# Heavy- and light-chain swaps in an antibody Fv against a Rothia protein

The target is a DUF6318 domain-containing protein from Rothia.

Target sequence: MSPAVSTSSSSSASSEPAKSYKGEAKLEKYETSAGTYEPGTSEHPPRNVPKPIKPANMNENSVAGLYSTIAFYAASFQYFVTTGDRQYLDQVKTDEEEDLSDYDEMAQYIAGGVAWFENPKIVITLTTDQPTKSGSSYTWPSTVVLITVKMFITHKARRFLCLLQG

Starting design, heavy and light variable domains: VH: QVQLKESGPGLVAPSQSLSITCTVSGFPLSKGFYNWIRQPPGKGLEWLGMIRRDGSTGYNSALKSRLSITKDNSKSQVFLKMNSLQTDDTARYYCARDNNFLFIPFFFKYWGQGTLVTVSA VL: DIQMTQTTSSLSASLGDRVTISCRASHDIDFRINWYQQKPDGTLKLLIYYVTLLRSGVPSRFSGSGSGTDYSLTISNLEQEDVATYFCQQSYNGPLTFGGGTKLEIK

Structure prediction before any mutation:
Amino acid sequence: MSPAVSTSSSSSASSEPAKSYKGEAKLEKYETSAGTYEPGTSEHPPRNVPKPIKPANMNENSVAGLYSTIAFYAASFQYFVTTGDRQYLDQVKTDEEEDLSDYDEMAQYIAGGVAWFENPKIVITLTTDQPTKSGSSYTWPSTVVLITVKMFITHKARRFLCLLQG
Amino acid sequence: QVQLKESGPGLVAPSQSLSITCTVSGFPLSKGFYNWIRQPPGKGLEWLGMIRRDGSTGYNSALKSRLSITKDNSKSQVFLKMNSLQTDDTARYYCARDNNFLFIPFFFKYWGQGTLVTVSA
Amino acid sequence: DIQMTQTTSSLSASLGDRVTISCRASHDIDFRINWYQQKPDGTLKLLIYYVTLLRSGVPSRFSGSGSGTDYSLTISNLEQEDVATYFCQQSYNGPLTFGGGTKLEIK
């Protein structure tokens, strides 16, 4: 079965018939007032990482609302992988809550500046024009890809581990 | 809490098929990634293959024609089948769950105890 | 396939010693190396991932280092429980491959 993202159900439904959503689920708005994004280097983690802005229609029980939820999820997961901070990812209701425990150890190293990725990207690609509705829920076949993973480990990381020994 | 336990036939004749079951507890099988690794007596570790959440698989190319990995989410079990056994397939067979960080290089966070399979005439 | 080589197949050391186990990849693996401990009863556990990151619950006397093709695991202040075989494993390319192992014994 394809990796499908489940959305929080709501009783109201709205659809944009005939519109194709096939392709990469892209979030439209980010908060960037902290400064210009800088990818990570061997000297520093990513800086001024754009903060995903929750779409207004994310709570709608509609195809457009589901698309917005998937786009926000992809961007929030990318933010989590980039910074170790799951605050935006936690705003998305999914069946995947238990899976995040596997990430906790690595996320702590990322958030603490011990290790980081250069410029991680999470791409969720919708493989059909429209989801399939089943009762009060939708299923949307998708693929999830992490593009380009280069990881840096700092002098802080090596020194930090030595202090834990000592 | 996550535990993996392999069970297998112990002794198998050459040219027959091997079937090993990995039973997983403390974690929903449907949300994990599972690998099979073997170790011949006195030798190192050899990765055999893996099964992903959606049931798709990847295999070691040297063994691909003889391997099949499947799972049953409702029974919390992963299955390894290997055909056309030879005596050099004698090994301890392990199942392992890799990290659930899908897009990052694999490391095996949880291992079963392994089960010894002897291929002997 | 990427070959992982541990040229030292066995080591003997004393309690309290510091040992270093080396692992060489046939190709640059860009820090994508993990280390495992196999106890004499055959049980395996992850020690270190991504060169230097300790798995939760692993004592801080274990550490890793390296880059490119050359990596090592260091165990300081050896304890009796460290009697084991240590394997490196690359996760840069499939198939995933392991070093041949280094058996550590305490005198």
């Amino acid at each position: 079965m394809s990796p499908a993202v489940s959305t929080s159900s709501s009783s109201s439904a709205s659809s944009e018939p005939a519109k194709s959503y096939k392709g990469e689920a892209k979030l439209e708005k980010y908060e960037t007032s902290a400064g210009t994004y800088e990818p990570g280097t061997s000297e520093h983690p990513p800086r001024n990482v754009p903060k995903p802005i929750k779409p207004a229609n994310m709570n709608e029980n509609s195809v457009a609302g589901l698309y917005s939820t998937i786009a926000f999820y992809a961007a929030s997961f990318q933010y989590f992988v980039t910074t170790g901070d799951r605050q935006y990812l936690d705003q998305v209701k999914t069946d995947e809550e238990e899976d995040l425990s596997d990430y906790d150890e690595m996320a702590q190293y990322i958030a603490g500046g011990v290790a980081w990725f250069e410029n991680p990207k999470i791409v969720i690609t919708l493989t059909t024009d429209q989801p399939t509705k089943s009762g009060s829920s939708y299923t949307w076949p998708s693929t999830v890809v992490l593009i380009t993973v280069k990881m840096f480990i700092t002098h802080k990381a090596r020194r930090f581990l030595c202090l834990l020994q000592g | 809490q996550v535990q993996l336990k392999e069970s297998g036939p112990g002794l198998v004749a050459p040219s027959q098929s091997l079937s090993i079951t990995c039973t997983v507890s403390g974690f929903p099988l449907s949300k994990g990634f599972y690998n099979w690794i073997r170790q011949p007596p006195g030798k190192g570790l050899e990765w055999l293959g893996m099964i992903r959440r959606d049931g798709s698989t990847g295999y070691n190319s040297a063994l691909k024609s003889r391997l099949s990995i499947t799972k049953d989410n409702s029974k919390s079990q992963v299955f390894l089948k290997m055909n056309s056994l030879q005596t050099d397939d004698t090994a301890r067979y392990y199942c392992a769950r890799d990290n659930n960080f899908l897009f990052i290089p694999f490391f095996f966070k949880y291992w079963g105890q392994g089960t010894l399979v002897t291929v002997s005439a | 396939d990427i070959q992982m080589t541990q040229t030292t197949s066995s080591l003997s050391a004393s309690l309290g010693d510091r040992v270093t186990i080396s692992c060489r990849a046939s190709h640059d693996i860009d820090f994508r190396i993990n280390w495992y401990q196999q106890k004499p009863d055959g049980t395996l556990k992850l020690l270190i991932y991504y060169v230097t990151l300790l798995r939760s619950g692993v004592p801080s006397r274990f550490s890793g280092s390296g880059s490119g093709t050359d990596y090592s695991l260091t165990i300081s202040n050896l304890e009796q429980e460290d009697v084991a075989t240590y394997f490196c494993q690359q996760s840069y390319n499939g198939p995933l491959t392991f070093g041949g192992g280094t058996k550590l014994e305490i005198k």

Every structure and outcome below is a prediction model's view of the interface, computed and not measured in a laboratory.

## 1. Heavy F27P with light L54Y and R55A

The starting design is the first parent, and residues are numbered sequentially along each chain. Heavy Phe27, in CDR-H1, only grazes the target's Asp99. In CDR-L2, light Leu54 makes a backbone hydrogen bond to the target's Tyr109, and light Arg55 forms a salt bridge with its Glu105. Together the three swaps are predicted to diminish binding severely, so the parent stays. The model finds no placement it trusts, which leaves the new contacts unreadable. Loss of the positive charge facing Glu105 is a likely contributor.

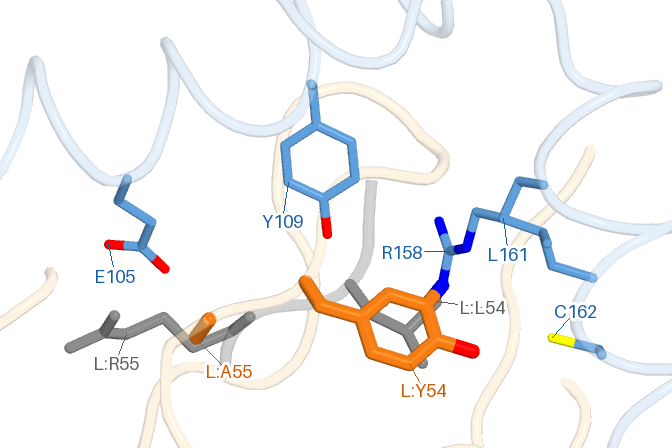
Light L54Y and R55A near target residues Glu105 and Tyr109, with the old side chains in gray, the new ones in orange and the target's in blue. Throughout, dashed lines are the polar contacts of just the one model drawn; the discussion ignores those that don't recur across predictions.

## 2. Heavy F101V with light F31R and L53V

Heavy Phe101, in CDR-H3, packs against the target's Tyr103 and Met106. Light Leu53, in CDR-L2, packs against Met106 and Tyr109, while light Phe31, in CDR-L1, has no steady target contact. With all three changed, predicted binding is greatly reduced and the parent is kept. Again no reliable pose emerges. Valine is smaller than either phenylalanine or leucine, so both packing positions probably fill less space.

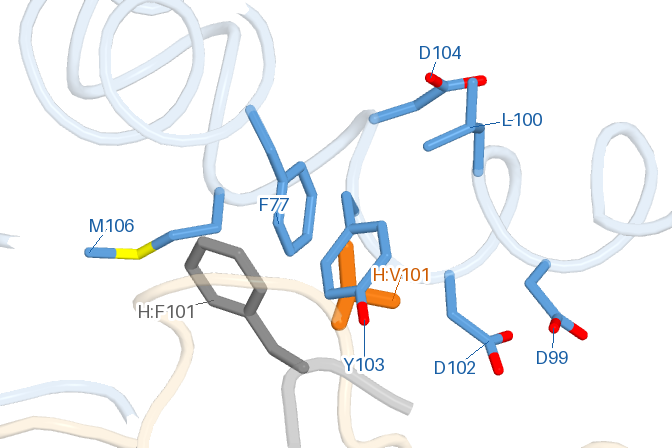
Heavy F101V, laid onto the earlier design's pose, near target residues Tyr103 and Met106.

## 3. Heavy D54N and L102R with light L54I

Heavy Asp54, in CDR-H2, packs against the target's Met1, and heavy Leu102, in CDR-H3, lightly touches Tyr103. Light Leu54 supplies its backbone hydrogen bond to Tyr109. This combination is expected to reduce affinity, and the parent remains in place. The predicted complex is too uncertain to show what the new residues touch. One plausible cost is L102R, which puts a charge where an apolar side chain had been.

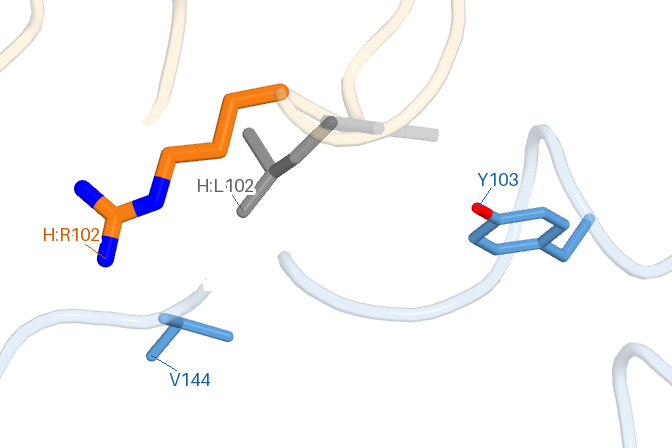
Heavy L102R near target residues Tyr103 and Val144.

## 4. Heavy R97M with light F31Y and R55Q

Heavy Arg97, in CDR-H3, forms a salt bridge with the target's Asp102, and light Arg55 forms one with Glu105. Light Phe31 still lacks a steady contact. Predicted binding is reduced by a wide margin, so the parent carries on. No dependable contacts can be read for the variant. Two of the swaps remove a positive charge facing an acidic residue, which may explain much of the loss, although the round cannot separate them.

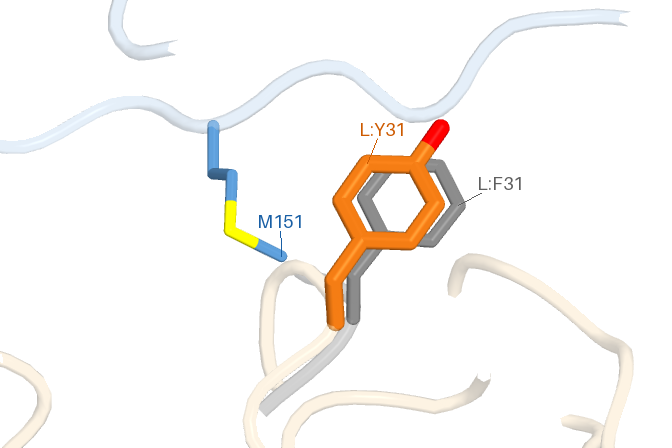
Light F31Y, laid onto the earlier design's pose, near target residue Met151.

## 5. Heavy N99I with light T52I

Heavy Asn99, in CDR-H3, has no steady target contact, and light Thr52, in CDR-L2, only brushes the target's Ile153. The pair is predicted to boost binding and becomes the new parent. The pose shifts: heavy Ile99 now packs against Asp102 and Tyr103, light Ile52 against Ile153 and Leu161, and unchanged light Phe31 against Ile153. Isoleucine is more apolar than threonine, which probably suits the greasy surface at Ile153 and Leu161.

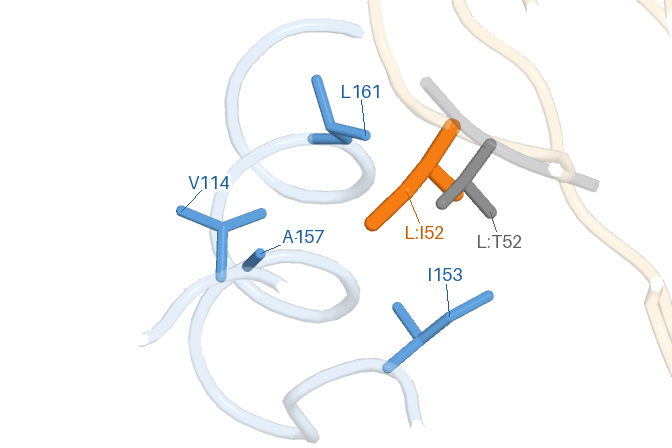
Light T52I near target residues Ile153 and Leu161.

## 6. Heavy N100D, F101L and F107G

All three positions lie in CDR-H3. In the parent, Asn100 makes a backbone hydrogen bond to the target's Tyr103, Phe101 packs against Tyr103 and Phe117, and Phe107 has no steady contact. Affinity is expected to be enhanced, and the triple swap is carried forward. In a shifted pose, Asp100 merely skims Asp102 and Tyr103, Leu101 packs against Asp102, Tyr103 and Met106, and Gly107 touches nothing steadily. Heavy Phe106 gains packing on Met151 and heavy Lys109 a hydrogen bond to Ser101, while light Arg32 loses one to the backbone of Val149. Leucine probably works at 101 because it stays apolar and fairly large.

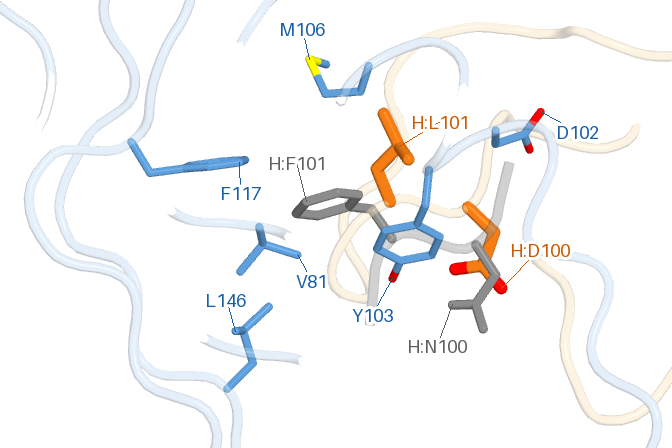
Heavy N100D and F101L near target residues Asp102, Tyr103 and Met106.

## 7. Heavy L101S with light Y50R

Heavy Leu101 packs against the target's Asp102, Tyr103 and Met106. Light Tyr50, in CDR-L2, hydrogen-bonds to the backbone of Met151 and packs against Met151 and Ile153. Changing both is predicted to diminish binding drastically, and the parent holds. The variant yields no trustworthy pose. Serine is small and polar and arginine is charged, so both are likely poor substitutes for side chains that pack against apolar residues.

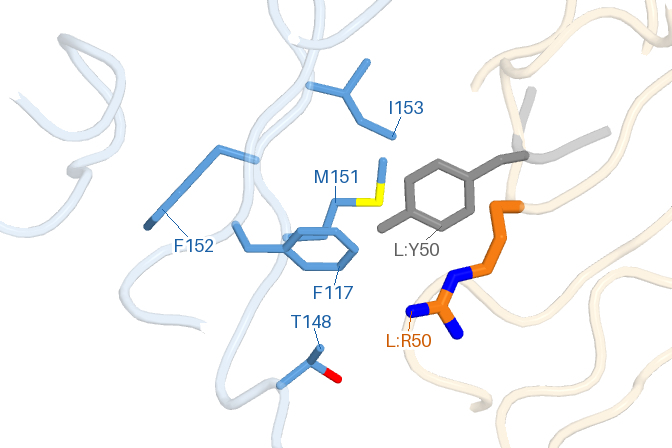
Light Y50R near target residues Met151 and Ile153.

## 8. Heavy L102Y and F106K with light I52L

Heavy Leu102 makes a backbone hydrogen bond to the target's Tyr103 and packs against Tyr103, Phe117 and Leu146. Heavy Phe106 packs against Met151, and light Ile52 against Val114, Ile153 and Ala157. Predicted binding is much reduced, leaving the parent unchanged. The pose moves: Tyr102 barely reaches Tyr103 and Leu146, Lys106 has no steady contact, and Leu52 packs against Ile153 and Leu161. Heavy Phe103 gains packing on Tyr103 and Met106, but light Tyr49, Tyr50 and Val51 lose contacts with Glu105, Met151 and Ile153 respectively. A charged lysine is probably a poor match for apolar Met151.

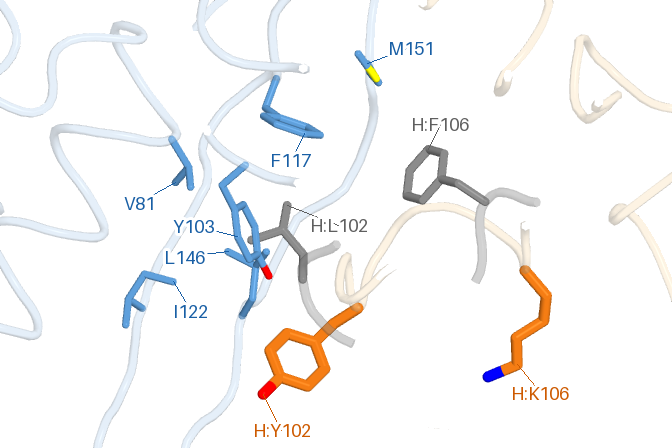
Heavy L102Y and F106K near target residues Tyr103, Leu146 and Met151.

## 9. Heavy I104S with light Y49I and L54Y

Heavy Ile104, in CDR-H3, lightly touches the target's Thr148. Light Tyr49, a framework residue, hydrogen-bonds to Glu105 and packs against it, and light Leu54 keeps its backbone hydrogen bond to Tyr109. The three swaps are expected to reduce affinity, so the parent survives. Ser104 finds no steady contact and Ile49 only grazes Met106. Tyr54 retains the backbone bond and adds packing on Leu161 and Gln165, while heavy Lys109 loses its hydrogen bond to Ser101. Isoleucine's side chain cannot hydrogen-bond to Glu105, a probable part of the cost.

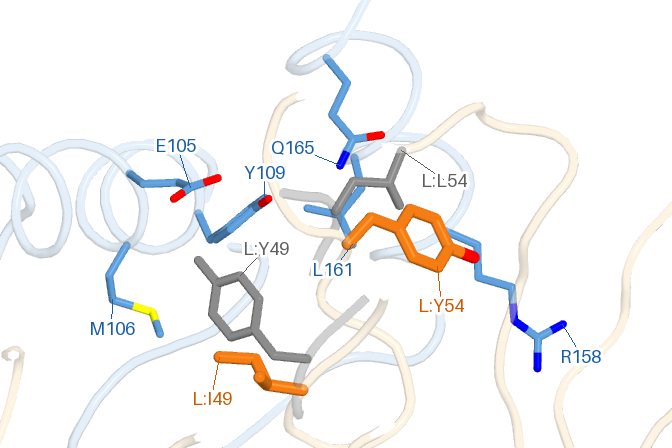
Light Y49I and L54Y near target residues Glu105, Met106, Tyr109 and Leu161.

## 10. Heavy D100E with light L53I

Heavy Asp100 skims the target's Asp102 and Tyr103, and light Leu53 packs against Met106 and Tyr109. Predicted binding is essentially unchanged, and the parent is retained. Both replacements keep the contacts of the residues they replace. Heavy Ile104 also packs against Val149, and light Ile52 gains packing on Tyr109 and a backbone hydrogen bond to it. The near-neutral result fits the mild chemistry: one acid replaces another, and one apolar side chain replaces another.

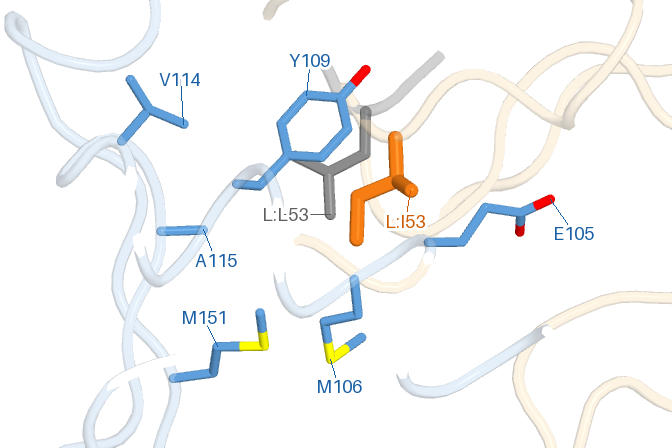
Light L53I near target residues Met106 and Tyr109.

## 11. Heavy R53L with light Y50L

Heavy Arg53, in CDR-H2, has no steady target contact in this parent. Light Tyr50 hydrogen-bonds to the backbone of the target's Met151 and packs against Met151 and Ile153. The model sees no real change in binding, and the parent stays. Heavy Leu53 remains without a steady contact. Light Leu50 keeps the packing but loses the hydrogen bond, as does heavy Lys109 with Ser101. Elsewhere, heavy Asp100 gains a backbone hydrogen bond to Tyr103, light Ser56 a hydrogen bond to Glu105, and light Ile52 packing on Leu161. Leucine's apolar character probably preserves the packing at position 50.

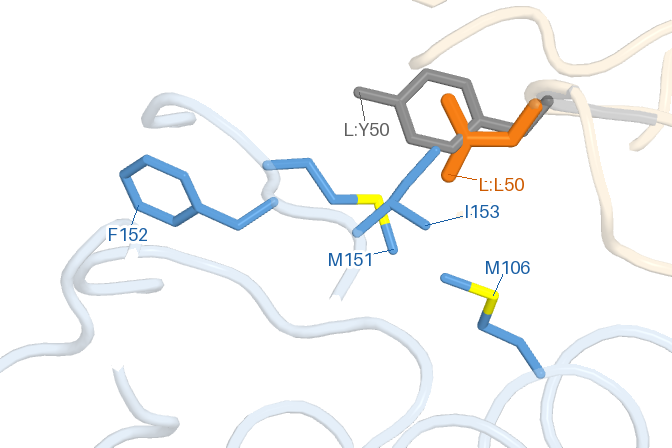
Light Y50L near target residues Met151 and Ile153.

## 12. Heavy I99Y with light L53Y

Heavy Ile99 packs against the target's Asp102, and light Leu53 against Met106 and Tyr109. Making both tyrosine is predicted to weaken binding greatly, so neither swap is kept. The pose shifts. Heavy Tyr99 hydrogen-bonds to Glu98 and to the backbone of Asp99, and packs on Asp99; light Tyr53 adds Met151 to its packing. Heavy Arg53 gains a salt bridge with Glu98, Leu102 packing on Ile122 and Ile104 packing on Tyr103. Heavy Leu101 loses Asp102 and Met106, however, and heavy Phe106 loses Met151. The bulkier tyrosines may disturb this packing.

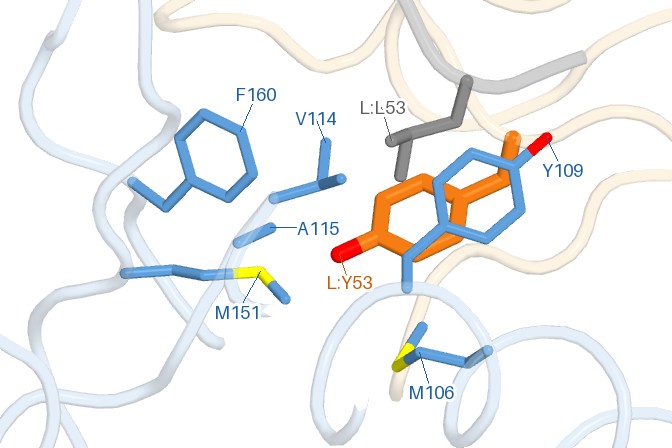
Light L53Y near target residues Met106, Tyr109 and Met151.

## 13. Heavy R53Y with light L54P

Heavy Arg53 has no steady target contact, and light Leu54 makes its backbone hydrogen bond to the target's Tyr109. Predicted binding is improved, and this pair becomes the parent. Heavy Tyr53 still touches nothing steadily. Light Pro54 keeps the backbone bond and adds packing on Tyr109. Light Tyr49 also packs on Met106 and light Ser56 hydrogen-bonds to Glu105, while heavy Lys109 loses its hydrogen bond to Ser101. Proline's apolar ring plausibly suits aromatic Tyr109, though the contribution of heavy Tyr53 is not isolated.

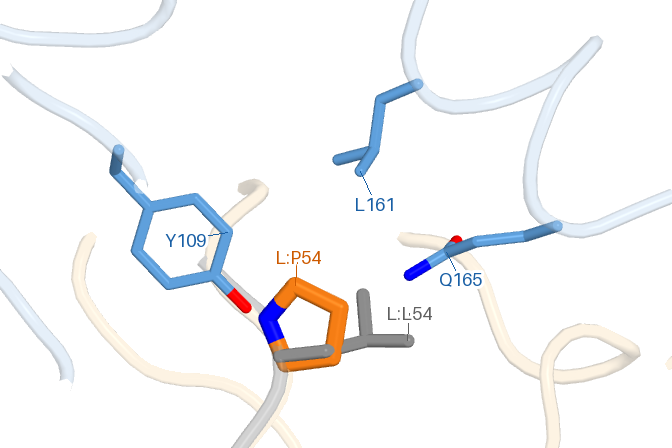
Light L54P near target residues Tyr109 and Leu161.

## 14. Heavy K31S and I104N

Heavy Lys31, in CDR-H1, forms a salt bridge with the target's Glu98, and heavy Ile104 lightly touches Val149. The two swaps are expected to reduce affinity, and the parent is kept. Neither Ser31 nor Asn104 has a steady contact, although heavy Phe27 now packs against Asp99. Serine carries no charge to pair with Glu98, a likely part of the loss.

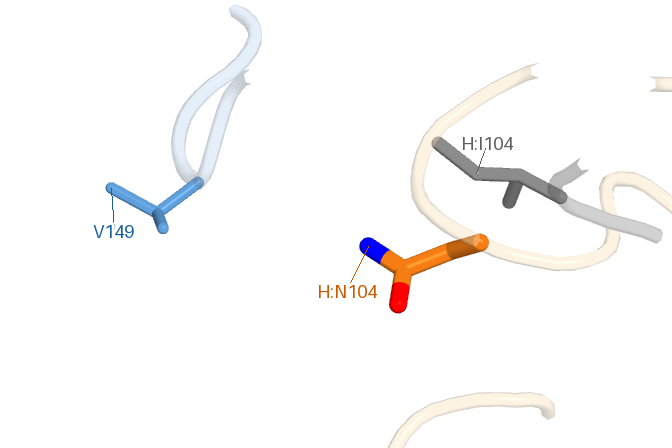
Heavy I104N near target residue Val149.

## The resulting design

The best design is the parent from round 13. It carries heavy N99I, N100D, F101L, R53Y and F107G, with light T52I and L54P. Its predicted binding is far better than the starting design's, with moderate confidence in the interface.

Final design, heavy and light variable domains: VH: QVQLKESGPGLVAPSQSLSITCTVSGFPLSKGFYNWIRQPPGKGLEWLGMIRYDGSTGYNSALKSRLSITKDNSKSQVFLKMNSLQTDDTARYYCARDIDLLFIPFGFKYWGQGTLVTVSA VL: DIQMTQTTSSLSASLGDRVTISCRASHDIDFRINWYQQKPDGTLKLLIYYVILPRSGVPSRFSGSGSGTDYSLTISNLEQEDVATYFCQQSYNGPLTFGGGTKLEIK

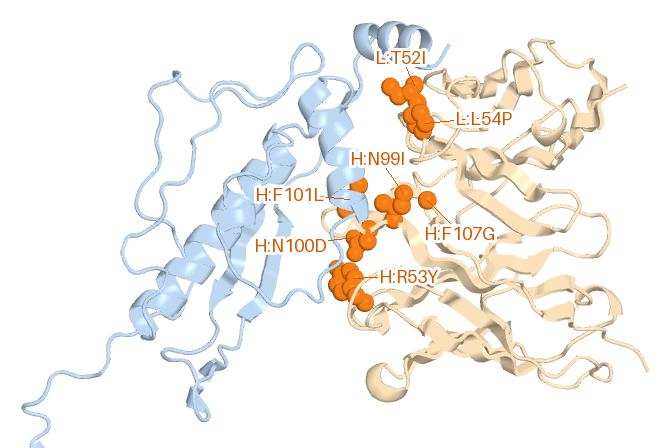
The whole final complex, with the target in pale blue, the binder in pale orange and the side chains that differ from the start as orange spheres.

## What this target wants from a binder

The predictions favor an apolar core bordered by charge pairs. In the heavy chain, Leu101 and Leu102 pack around the target's Tyr103, joined by Phe106 at Met151. Position 101 accepts phenylalanine or leucine, whereas the rounds with valine or serine fare badly. Isoleucine is favored at 99; tyrosine there appears only in a losing pair.

In the light chain, residues 50, 52 and 53 call for apolar packing against Met151, Ile153, Met106 and Tyr109. Leucine is tolerated at 50 and isoleucine at 53, while arginine at 50 accompanies a large loss. Proline at 54 looks promising beside Tyr109, but it arrives with heavy R53Y.

Positive charge suits the acidic edge: heavy Lys31 faces Glu98, heavy Lys109 faces Asp102, and light Arg55 faces Glu105. Light Tyr49 adds a hydrogen bond to Glu105. The predictions advise against neutralizing Lys31 or Arg55, or placing charge at heavy 102 or 106. Because every round combines swaps, these remain leanings, not isolated effects.